The part of the target that this binder covers is a patchwork: a strongly acidic stretch of strand, a few greasy and aromatic side chains set among those acids, and a neighbouring loop that offers an exposed tyrosine and methionine. A good partner has to satisfy both characters at once. The target is a peptidase from Chryseobacterium, perhaps only one domain of it, and the binder is a nanobody. Everything here, structures and outcomes alike, is computed; nothing has been measured at the bench.

Target sequence: MTKINITAKIEKNGESFLFYINIFNISEETLKFNLSNNTGGLARETIHLYDKNKNRLNKGVSYMTPINNVTSLTSIETGESTQVILKANLEEIENDLFLEFKGANFNVKKDKTYYFQIEYLDTKSDMIPFNID
Starting nanobody sequence: QVQLQESGGGLVQAGGSLRLSCAASGRTAFIYQVAWFRQTPGKEREFVAAIIWKDDITLYADSVKGRLTISRGNAKNTVSLQMNVLKPDDTAVYYCAARLYGNSEDNTYWGQGTQVTVSS

Here is the predicted structure of the unmutated complex.
């Protein structure tokens, strides 16, 4: 039985993107999650990007070792939700462009459409389109 | 592609200090993170310390906190590992590694290693 539901919304501000992720506890028990991205672990483990043809992009992982520190757990009561905000910036290096989250990066191109999806506890959000311009 | 060259290893007595250096060349503009790992015979490489190139955020293994310090070196595209209060257990080959931006699963490049030997 699925214990959570996940939705996402994307806001663009110049070369920055904010990914608002809402996680709803639809189970009959209190759930506890590590939802921190302070060390980049959440982005590394949960983000999927796709091109316009819905092919998954390779994810550049920013850290060379597993981060095994649990910084905090968030408790979500039955019927409640919580929001996590992931920020990404565009980084241009020579002729390449990267969409960089803390912990993960993706090679992208200007004037292209991509899809964002987050997967947590075997639950996926919808694929949300957004443009790099 | 980057090339990494470690230096500064050697023999030191317990309680002593060493400063390791890692020089990067090649596509250094793409470096995201530089890290030090160490390896003793018969064991897997062990993470020691890392520095994020863009903002100089540092990360340390618990076993070395307070004794080892990673920093940007004085020379362009270099990283240093200051090693203080050395113990015989710190004896290992120390490797510099760089992780680059990119969409390749294998975006990590390694140096050849430098031996550190700590005697009693």
């Amino acid at each position: 039985m699925t214990k959570i539901n996940i939705t996402a919304k994307i806001e663009k501000n110049g070369e920055s993107f904010l990914f608002y992720i809402n996680i709803f506890n639809i189970s009959e028990e209190t759930l506890k999650f590590n939802l921190s991205n302070n060390t980049g672990g959440l982005a590394r483990e949960t983000i999927h990007l796709y091109d316009k043809n819905k092919n998954r992009l390779n994810k550049g992982v920013s850290y060379m070792t597993p981060i095994n520190n649990v910084t905090s757990l968030t408790s979500i009561e039955t019927g409640e939700s919580t929001q996590v905000i992931l920020k990404a910036n565009l980084e241009e290096i020579e002729n390449d462009l990267f969409l960089e989250f803390k912990g993960a990066n993706f090679n992208v191109k200007k004037d292209k459409t991509y899809y964002f999806q987050i997967e947590y506890l075997d639950t996926k959000s919808d694929m949300i389109p957004f443009n790099i311009d | 592609q980057v090339q990494l060259q470690e230096s500064g290893g050697g023999l030191v007595q317990a309680g002593g200090s060493l400063r390791l250096s890692c020089a990067a060349s090649g596509r250094t503009a793409f470096i995201y993170q530089v890290a030090w790992f160490r390896q003793t015979p018969g064991k897997e490489r062990e993470f020691v310390a890392a520095i994020i190139w863009k903002d100089d955020i540092t990360l340390y293994a618990d076993s070395v906190k307070g004794r080892l310090t990673i920093s940007r070196g004085n020379a362009k595209n270099t990283v240093s590992l200051q090693m203080n209060v050395l113990k015989p257990d710190d004896t290992a080959v120390y490797y510099c590694a760089a992780r680059l931006y990119g969409n390749s699963e294998d975006n990590t490049y390694w140096g050849q290693g430098t031996q550190v030997t700590v005697s009693s």

Residues are numbered sequentially along each chain. On the target, the acids are Glu91, Glu94, Asp96 and Glu100, with Ile93 and Phe98 between them and Lys102 nearby; the loop runs from Lys59 to Ile67. On the binder, Phe30 and Tyr32 in CDR1 and Tyr101 in CDR3 face the strands, Lys54 in CDR2 pairs with Glu91, and Arg99 in CDR3 reaches the loop. Each design below is compared with the working design, the best so far.

We begin in CDR3 with A97G/A98L/G102E/N103E. In the starting nanobody, Ala97 touches the target's Met64, Ala98 grazes it, the backbone of Gly102 hydrogen-bonds to Asn105, and Asn103 rests against Asn58. Now, when it comes to these four swaps together, predicted binding gets much worse, and the model finds no binding pose it trusts. Perhaps a side chain at 102 crowds a spot where glycine fits, though the swaps are not separated. The starting nanobody remains the working design.

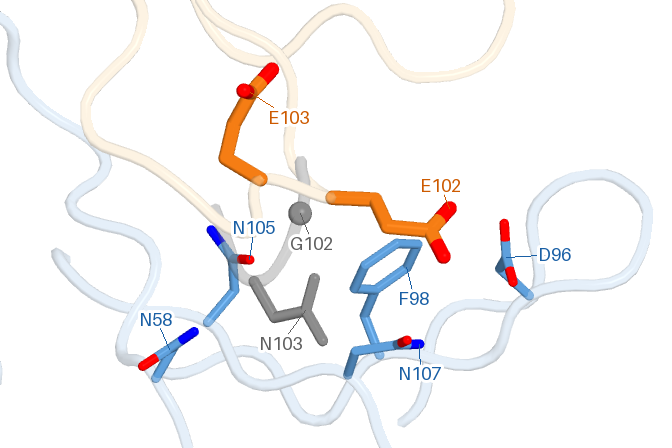
G102E and N103E laid onto the earlier design's pose, near the target's Asn58, Asp96, Phe98, Asn105 and Asn107; old side chains are gray, new ones orange, target residues blue. Throughout, dashed lines are the polar contacts of just the one model drawn; the description keeps to bonds found in a majority of the models.

Next comes I57E/Y101W/E105A. Ile57 in CDR2 and Glu105 in CDR3 have no steady contact, while Tyr101 lies against the target's Ile93, Phe98, Glu100 and Asn105 and hydrogen-bonds to Glu100. If the binder takes on these swaps, its engagement with the target will likely be greatly enhanced. Trp101 gives up the hydrogen bond but adds contact with Glu91, and Glu57 forms a salt bridge with Lys102. A larger aromatic surface and a new pair of opposite charges plausibly both help; the credit is shared. All three swaps enter the working design.

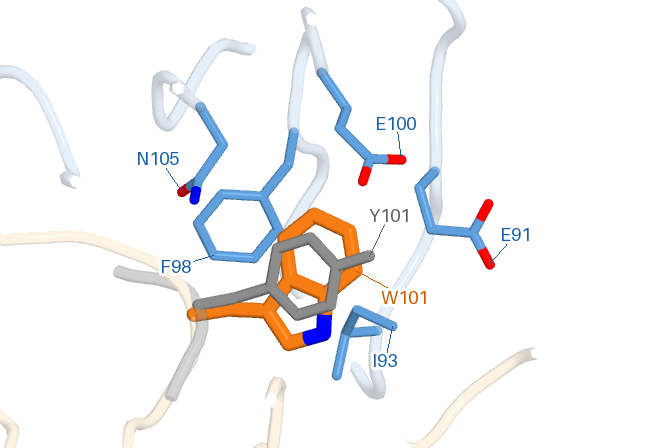
Y101W beside the target's Glu91, Ile93, Phe98, Glu100 and Asn105.

The third design is A29S/Y32W/R99N. Ala29 touches the target's Glu94; Tyr32 contacts Ser62, Tyr63 and Glu100, with a hydrogen bond to Glu100; Arg99 contacts Tyr63 and Met64 and hydrogen-bonds to the backbone of Val61 and Tyr63. Against the target, this form is predicted to perform about on a par with the working design. Ser29 hydrogen-bonds to Glu94, and Trp32 keeps the bond to Glu100 while spreading over more neighbours, but Asn99 makes only slight contact. Gains and losses may roughly cancel. None of the swaps is carried forward.

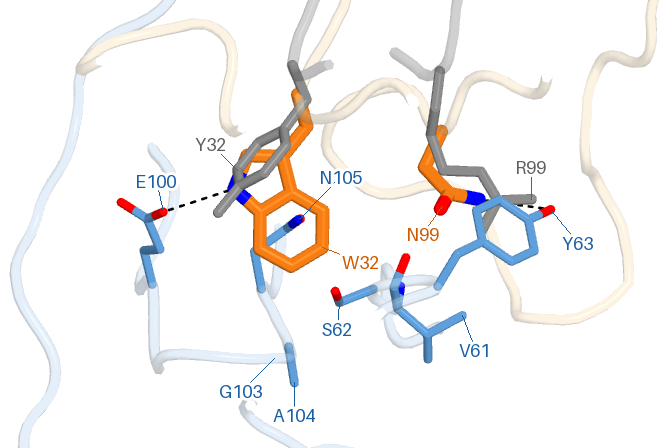
Y32W and R99N near the target's Val61, Ser62, Tyr63, Glu100, Gly103, Ala104 and Asn105.

Y32G tests one position alone, removing the side chain that meets the target's Ser62, Tyr63 and Glu100. For Y32G, the model expects binding to fall sharply. Gly32 has no steady contact, and small rearrangements by Phe47, Leu59 and Arg99 do not make up for it. The likely reason is simple: glycine has neither a ring nor a polar group to offer. Tyr32 stays.

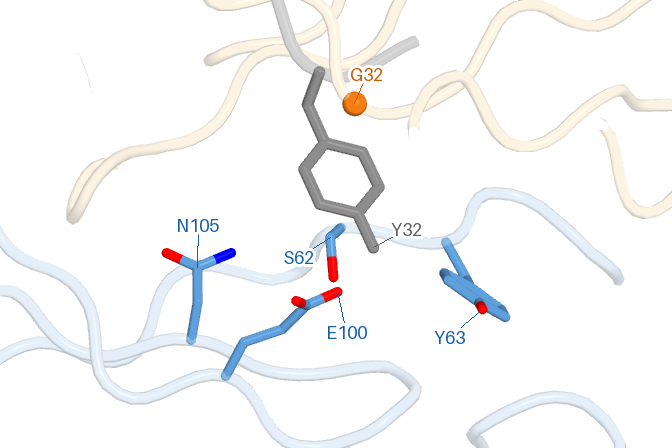
Y32G near the target's Ser62, Tyr63, Glu100 and Asn105.

Now take F30L, also alone. Phe30 covers the target's Ile93, Glu94, Asp96 and Phe98. Now, when it comes to F30L, predicted binding gets worse. Leu30 keeps its contact with Glu94 but loses the other three, probably because it lacks the reach and flat face of an aromatic ring. Phe30 stays.

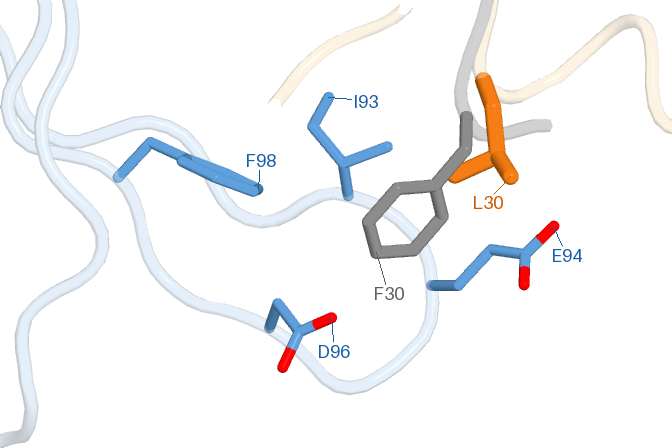
F30L near the target's Ile93, Glu94, Asp96 and Phe98.

R99K keeps the positive charge in CDR3 but changes the group that carries it. Arg99 contacts the target's Tyr63 and Met64 and hydrogen-bonds to the backbone of Val61 and Tyr63. If the binder takes on R99K, its engagement with the target will likely be enhanced. Yet Lys99 contacts only Tyr63, and the nanobody shifts on the surface, with Gln33 now bonding to the backbone of Tyr63 instead of Met64. These contacts do not explain the gain. Lys99 joins the working design.

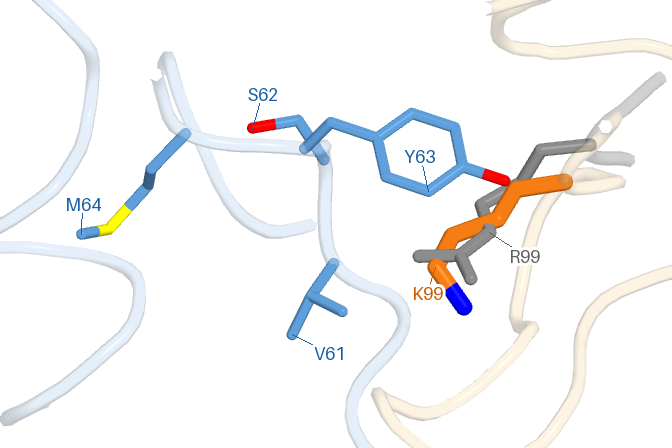
R99K near the target's Val61, Ser62, Tyr63 and Met64.

Y32E/A35P/L59E touches three places. Tyr32 contacts the target's Ser62 and hydrogen-bonds to Glu100, Ala35 sits against Tyr63, and Leu59 in CDR2 lightly meets Tyr63 and Thr65. Against the target, this form is predicted to perform far worse than the working design, with no dependable pose. An acid at 32 would probably be repelled by Glu100, but the other two swaps may share the blame. The working design is unchanged.

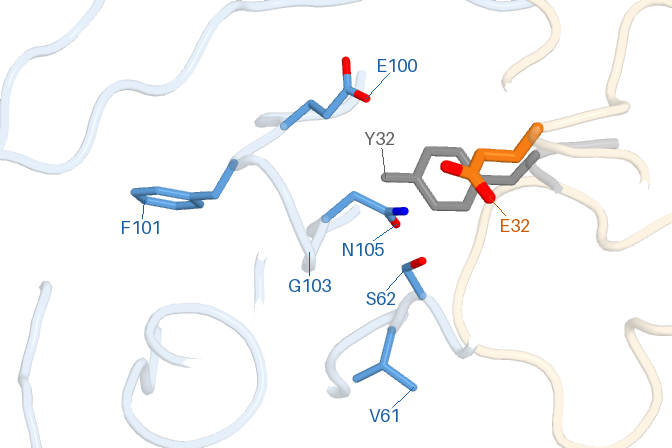
Y32E near the target's Val61, Ser62, Glu100, Phe101, Gly103 and Asn105.

In F30D/L59M/G102I/S104D, the swaps replace Phe30 on its acidic and greasy patch, Leu59 at the loop, Gly102, whose backbone bonds to the target's Asn58 and Asn105, and Ser104, which lightly meets Asn58, Lys59 and Val61. For this set, the model expects binding to fall a long way, again without a pose it trusts. Asp30 would bring negative charge towards Glu94 and Asp96, a plausible but unisolated cause. All four swaps are dropped.

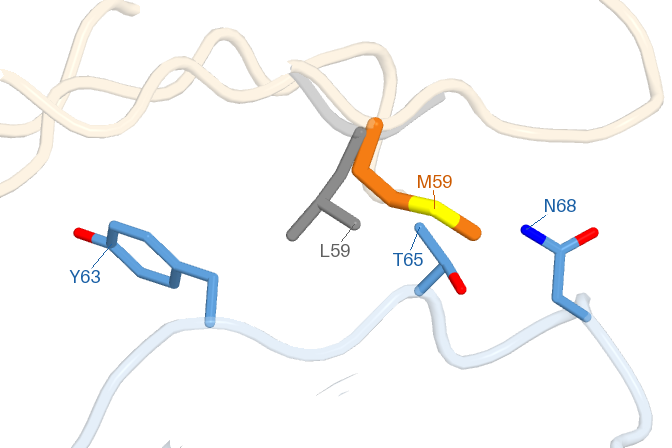
L59M laid onto the earlier design's pose, near the target's Tyr63, Thr65 and Asn68.

A29P/Y32L/G102L/A105H replaces Ala29, lightly placed by the target's Ile93 and Glu94; Tyr32, on Ser62 and Glu100; Gly102, with its backbone bonds; and Ala105, close to Val61. Now, when it comes to this combination, predicted binding gets much worse, and no reliable pose emerges. Leu32 is greasy but cannot hydrogen-bond to Glu100 through its side chain, which may contribute. The working design stands.

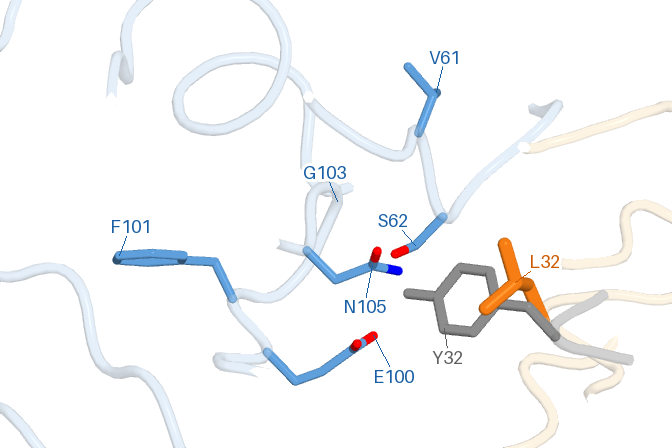
Y32L near the target's Val61, Ser62, Glu100, Phe101, Gly103 and Asn105.

E57S/K99V/W101K revisits three positions already changed. Glu57 pairs with the target's Lys102, Lys99 touches Tyr63, and Trp101 covers Glu91, Ile93, Phe98, Glu100 and Asn105. If the binder takes on these swaps, its engagement with the target will likely be badly impaired. Lys101 gains salt bridges with Glu91 and Glu100 but loses Ile93; Ser57 keeps only a hydrogen bond to Lys102; Val99 moves to Ser62 and Met64. New charge pairs apparently do not repay the lost aromatic surface, although the three effects are mixed. Nothing is carried forward.

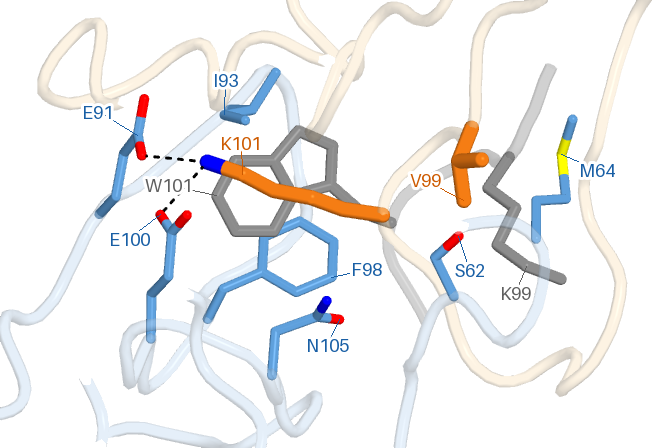
W101K and K99V near the target's Ser62, Met64, Glu91, Ile93, Phe98, Glu100 and Asn105.

F30Y/K54L/L59A adds a hydroxyl to Phe30, removes the charge of Lys54, which pairs with the target's Glu91 and Glu100, and trims Leu59 beside Tyr63 and Thr65. Against the target, this form is predicted to perform far worse than the working design. Tyr30 keeps every contact of Phe30 and adds a hydrogen bond to Asp96, but Leu54 merely touches Glu91. Losing a positive charge among acids is a likely cost, not proven here. The swaps are set aside.

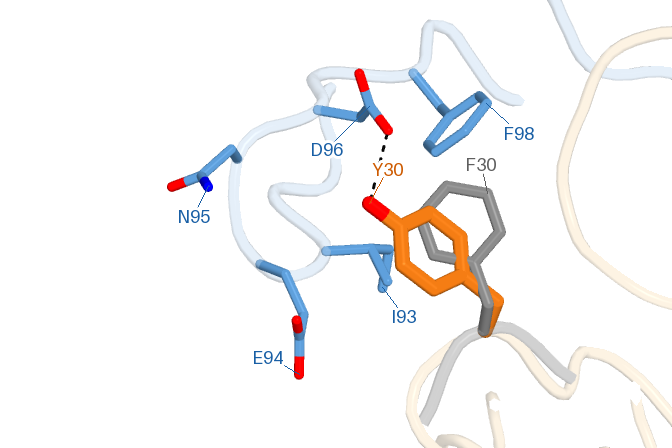
F30Y, from the design with K54L and L59A, near the target's Ile93, Glu94, Asn95, Asp96 and Phe98.

F30Y by itself asks what that hydroxyl does over the target's Ile93, Glu94, Asp96 and Phe98. For F30Y, the model expects binding to fall, though less drastically than for the preceding trio. The ring contacts remain and the bond to Asp96 appears, so position 30 does not explain the result. The binder shifts, and Arg27 loses its salt bridge with Glu94, which may be part of the price. Phe30 remains.

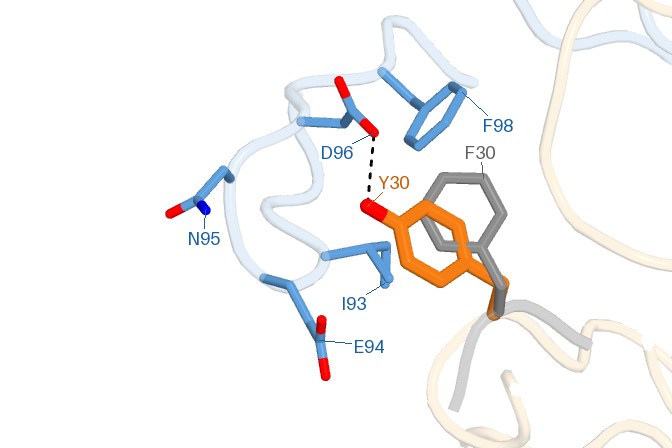
F30Y alone, near the target's Ile93, Glu94, Asn95, Asp96 and Phe98.

L59I is a subtle change of shape where Leu59 lightly meets the target's Tyr63 and Thr65. Now, when it comes to L59I, predicted binding gets worse. Ile59 has no steady contact, and Arg27 again loses Glu94. Isoleucine is as greasy as leucine, so its different branching may fit less well. Leu59 stays.

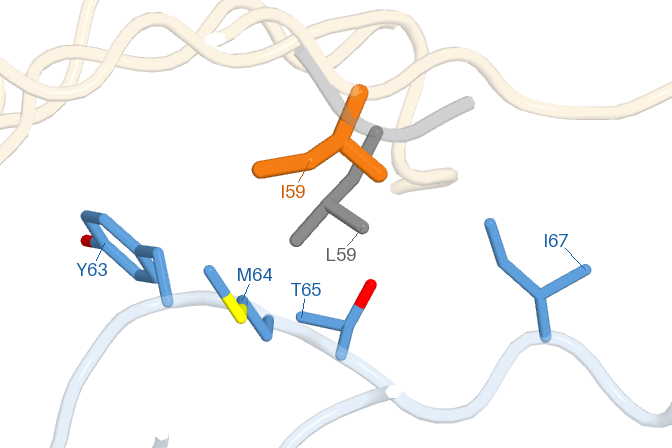
L59I near the target's Tyr63, Met64, Thr65 and Ile67.

Y32T/A50P/L59F/A97L alters Tyr32 on the target's Ser62 and Glu100, Ala50 and Ala97 near Tyr63, and Leu59 by the loop. If the binder takes on these swaps, its engagement with the target will likely be severely impaired. Thr32 keeps Ser62 but loses Glu100, Phe59 reaches Thr39 and Thr65, and Pro50 and Leu97 have no steady contact. Threonine is probably too small to replace tyrosine, but the blame is shared. The working design is kept.

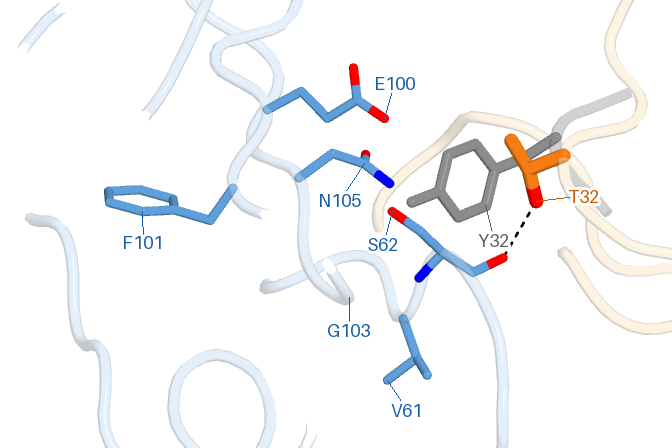
Y32T near the target's Val61, Ser62, Glu100, Phe101, Gly103 and Asn105.

R27S/F30P/Y32V/L59V removes Arg27, paired with the target's Glu94, along with Phe30, Tyr32 and Leu59 from the contacts described above. Against the target, this form is predicted to perform far worse than the working design, with no trustworthy pose. Losing one positive charge and two aromatic rings together is a reasonable explanation, though no single swap can be blamed. All four are rejected.

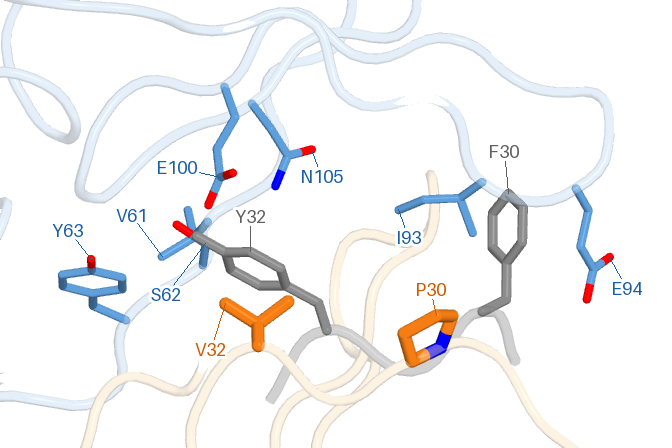
Y32V and F30P near the target's Val61, Ser62, Tyr63, Ile93, Glu94, Glu100 and Asn105.

F30Y/W53P/N103E/T108I brings Tyr30 back in new company. Phe30 covers its usual patch, Trp53 has no steady contact, the backbone of Asn103 bonds to the backbone of the target's Val61, and Thr108 touches Tyr63. For this set, the model expects binding to rise. Tyr30 hydrogen-bonds to Asp96 and the backbone of Ile93, Glu103 preserves the backbone bond, and Ile108 moves onto Met64, a plausible greasy match. Arg27 still loses Glu94, so that loss is not decisive. Since F30Y alone does worse, the gain depends on its companions, but which one matters is unknown. All four swaps are carried forward.

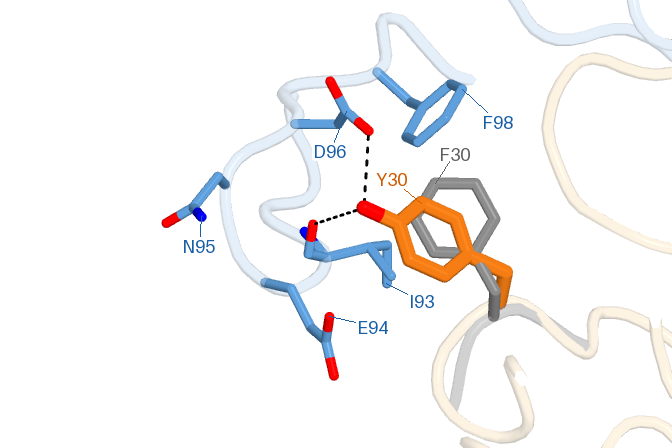
F30Y, from the design with W53P, N103E and T108I, near the target's Ile93, Glu94, Asn95, Asp96 and Phe98.

That last form is the overall best, predicted to bind far better than the starting nanobody: QVQLQESGGGLVQAGGSLRLSCAASGRTAYIYQVAWFRQTPGKEREFVAAIIPKDDETLYADSVKGRLTISRGNAKNTVSLQMNVLKPDDTAVYYCAAKLWGESADNIYWGQGTQVTVSS

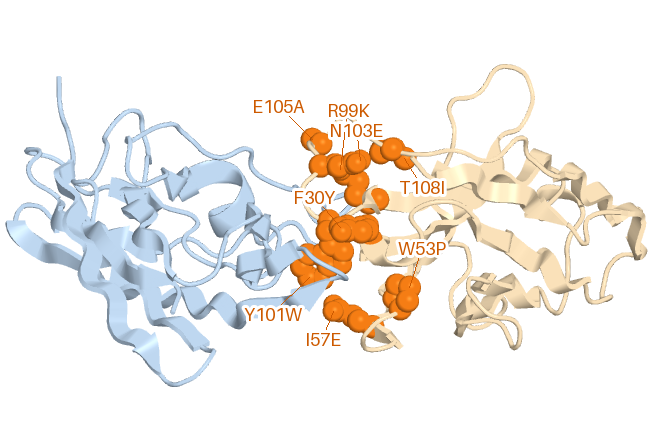
The whole final complex, with the target pale blue, the binder pale orange, and the side chains that differ from the start shown as orange spheres.

What does this target want from a binder? The predictions favor aromatic side chains at 30, 32 and 101 across the acidic strands. At 30, leucine alone does worse, and tyrosine pays only in the right company. At 32, tyrosine supplies both a ring and a hydrogen bond to the target's Glu100; glycine alone is very costly, while tryptophan is tolerated within a mixed set. At 101, tryptophan belongs to the strongest early gain, and lysine to a large loss. Around these rings, charge should complement the target: Lys54 faces its acids, and Glu57 faces its Lys102. At the loop, lysine is favored over arginine at 99, leucine over isoleucine at 59, and isoleucine at 108 is promising but untested alone. Keep glycine at 102, where every larger replacement appears in a failed set, and avoid acids at 30 and 32, with the same caution about combined swaps.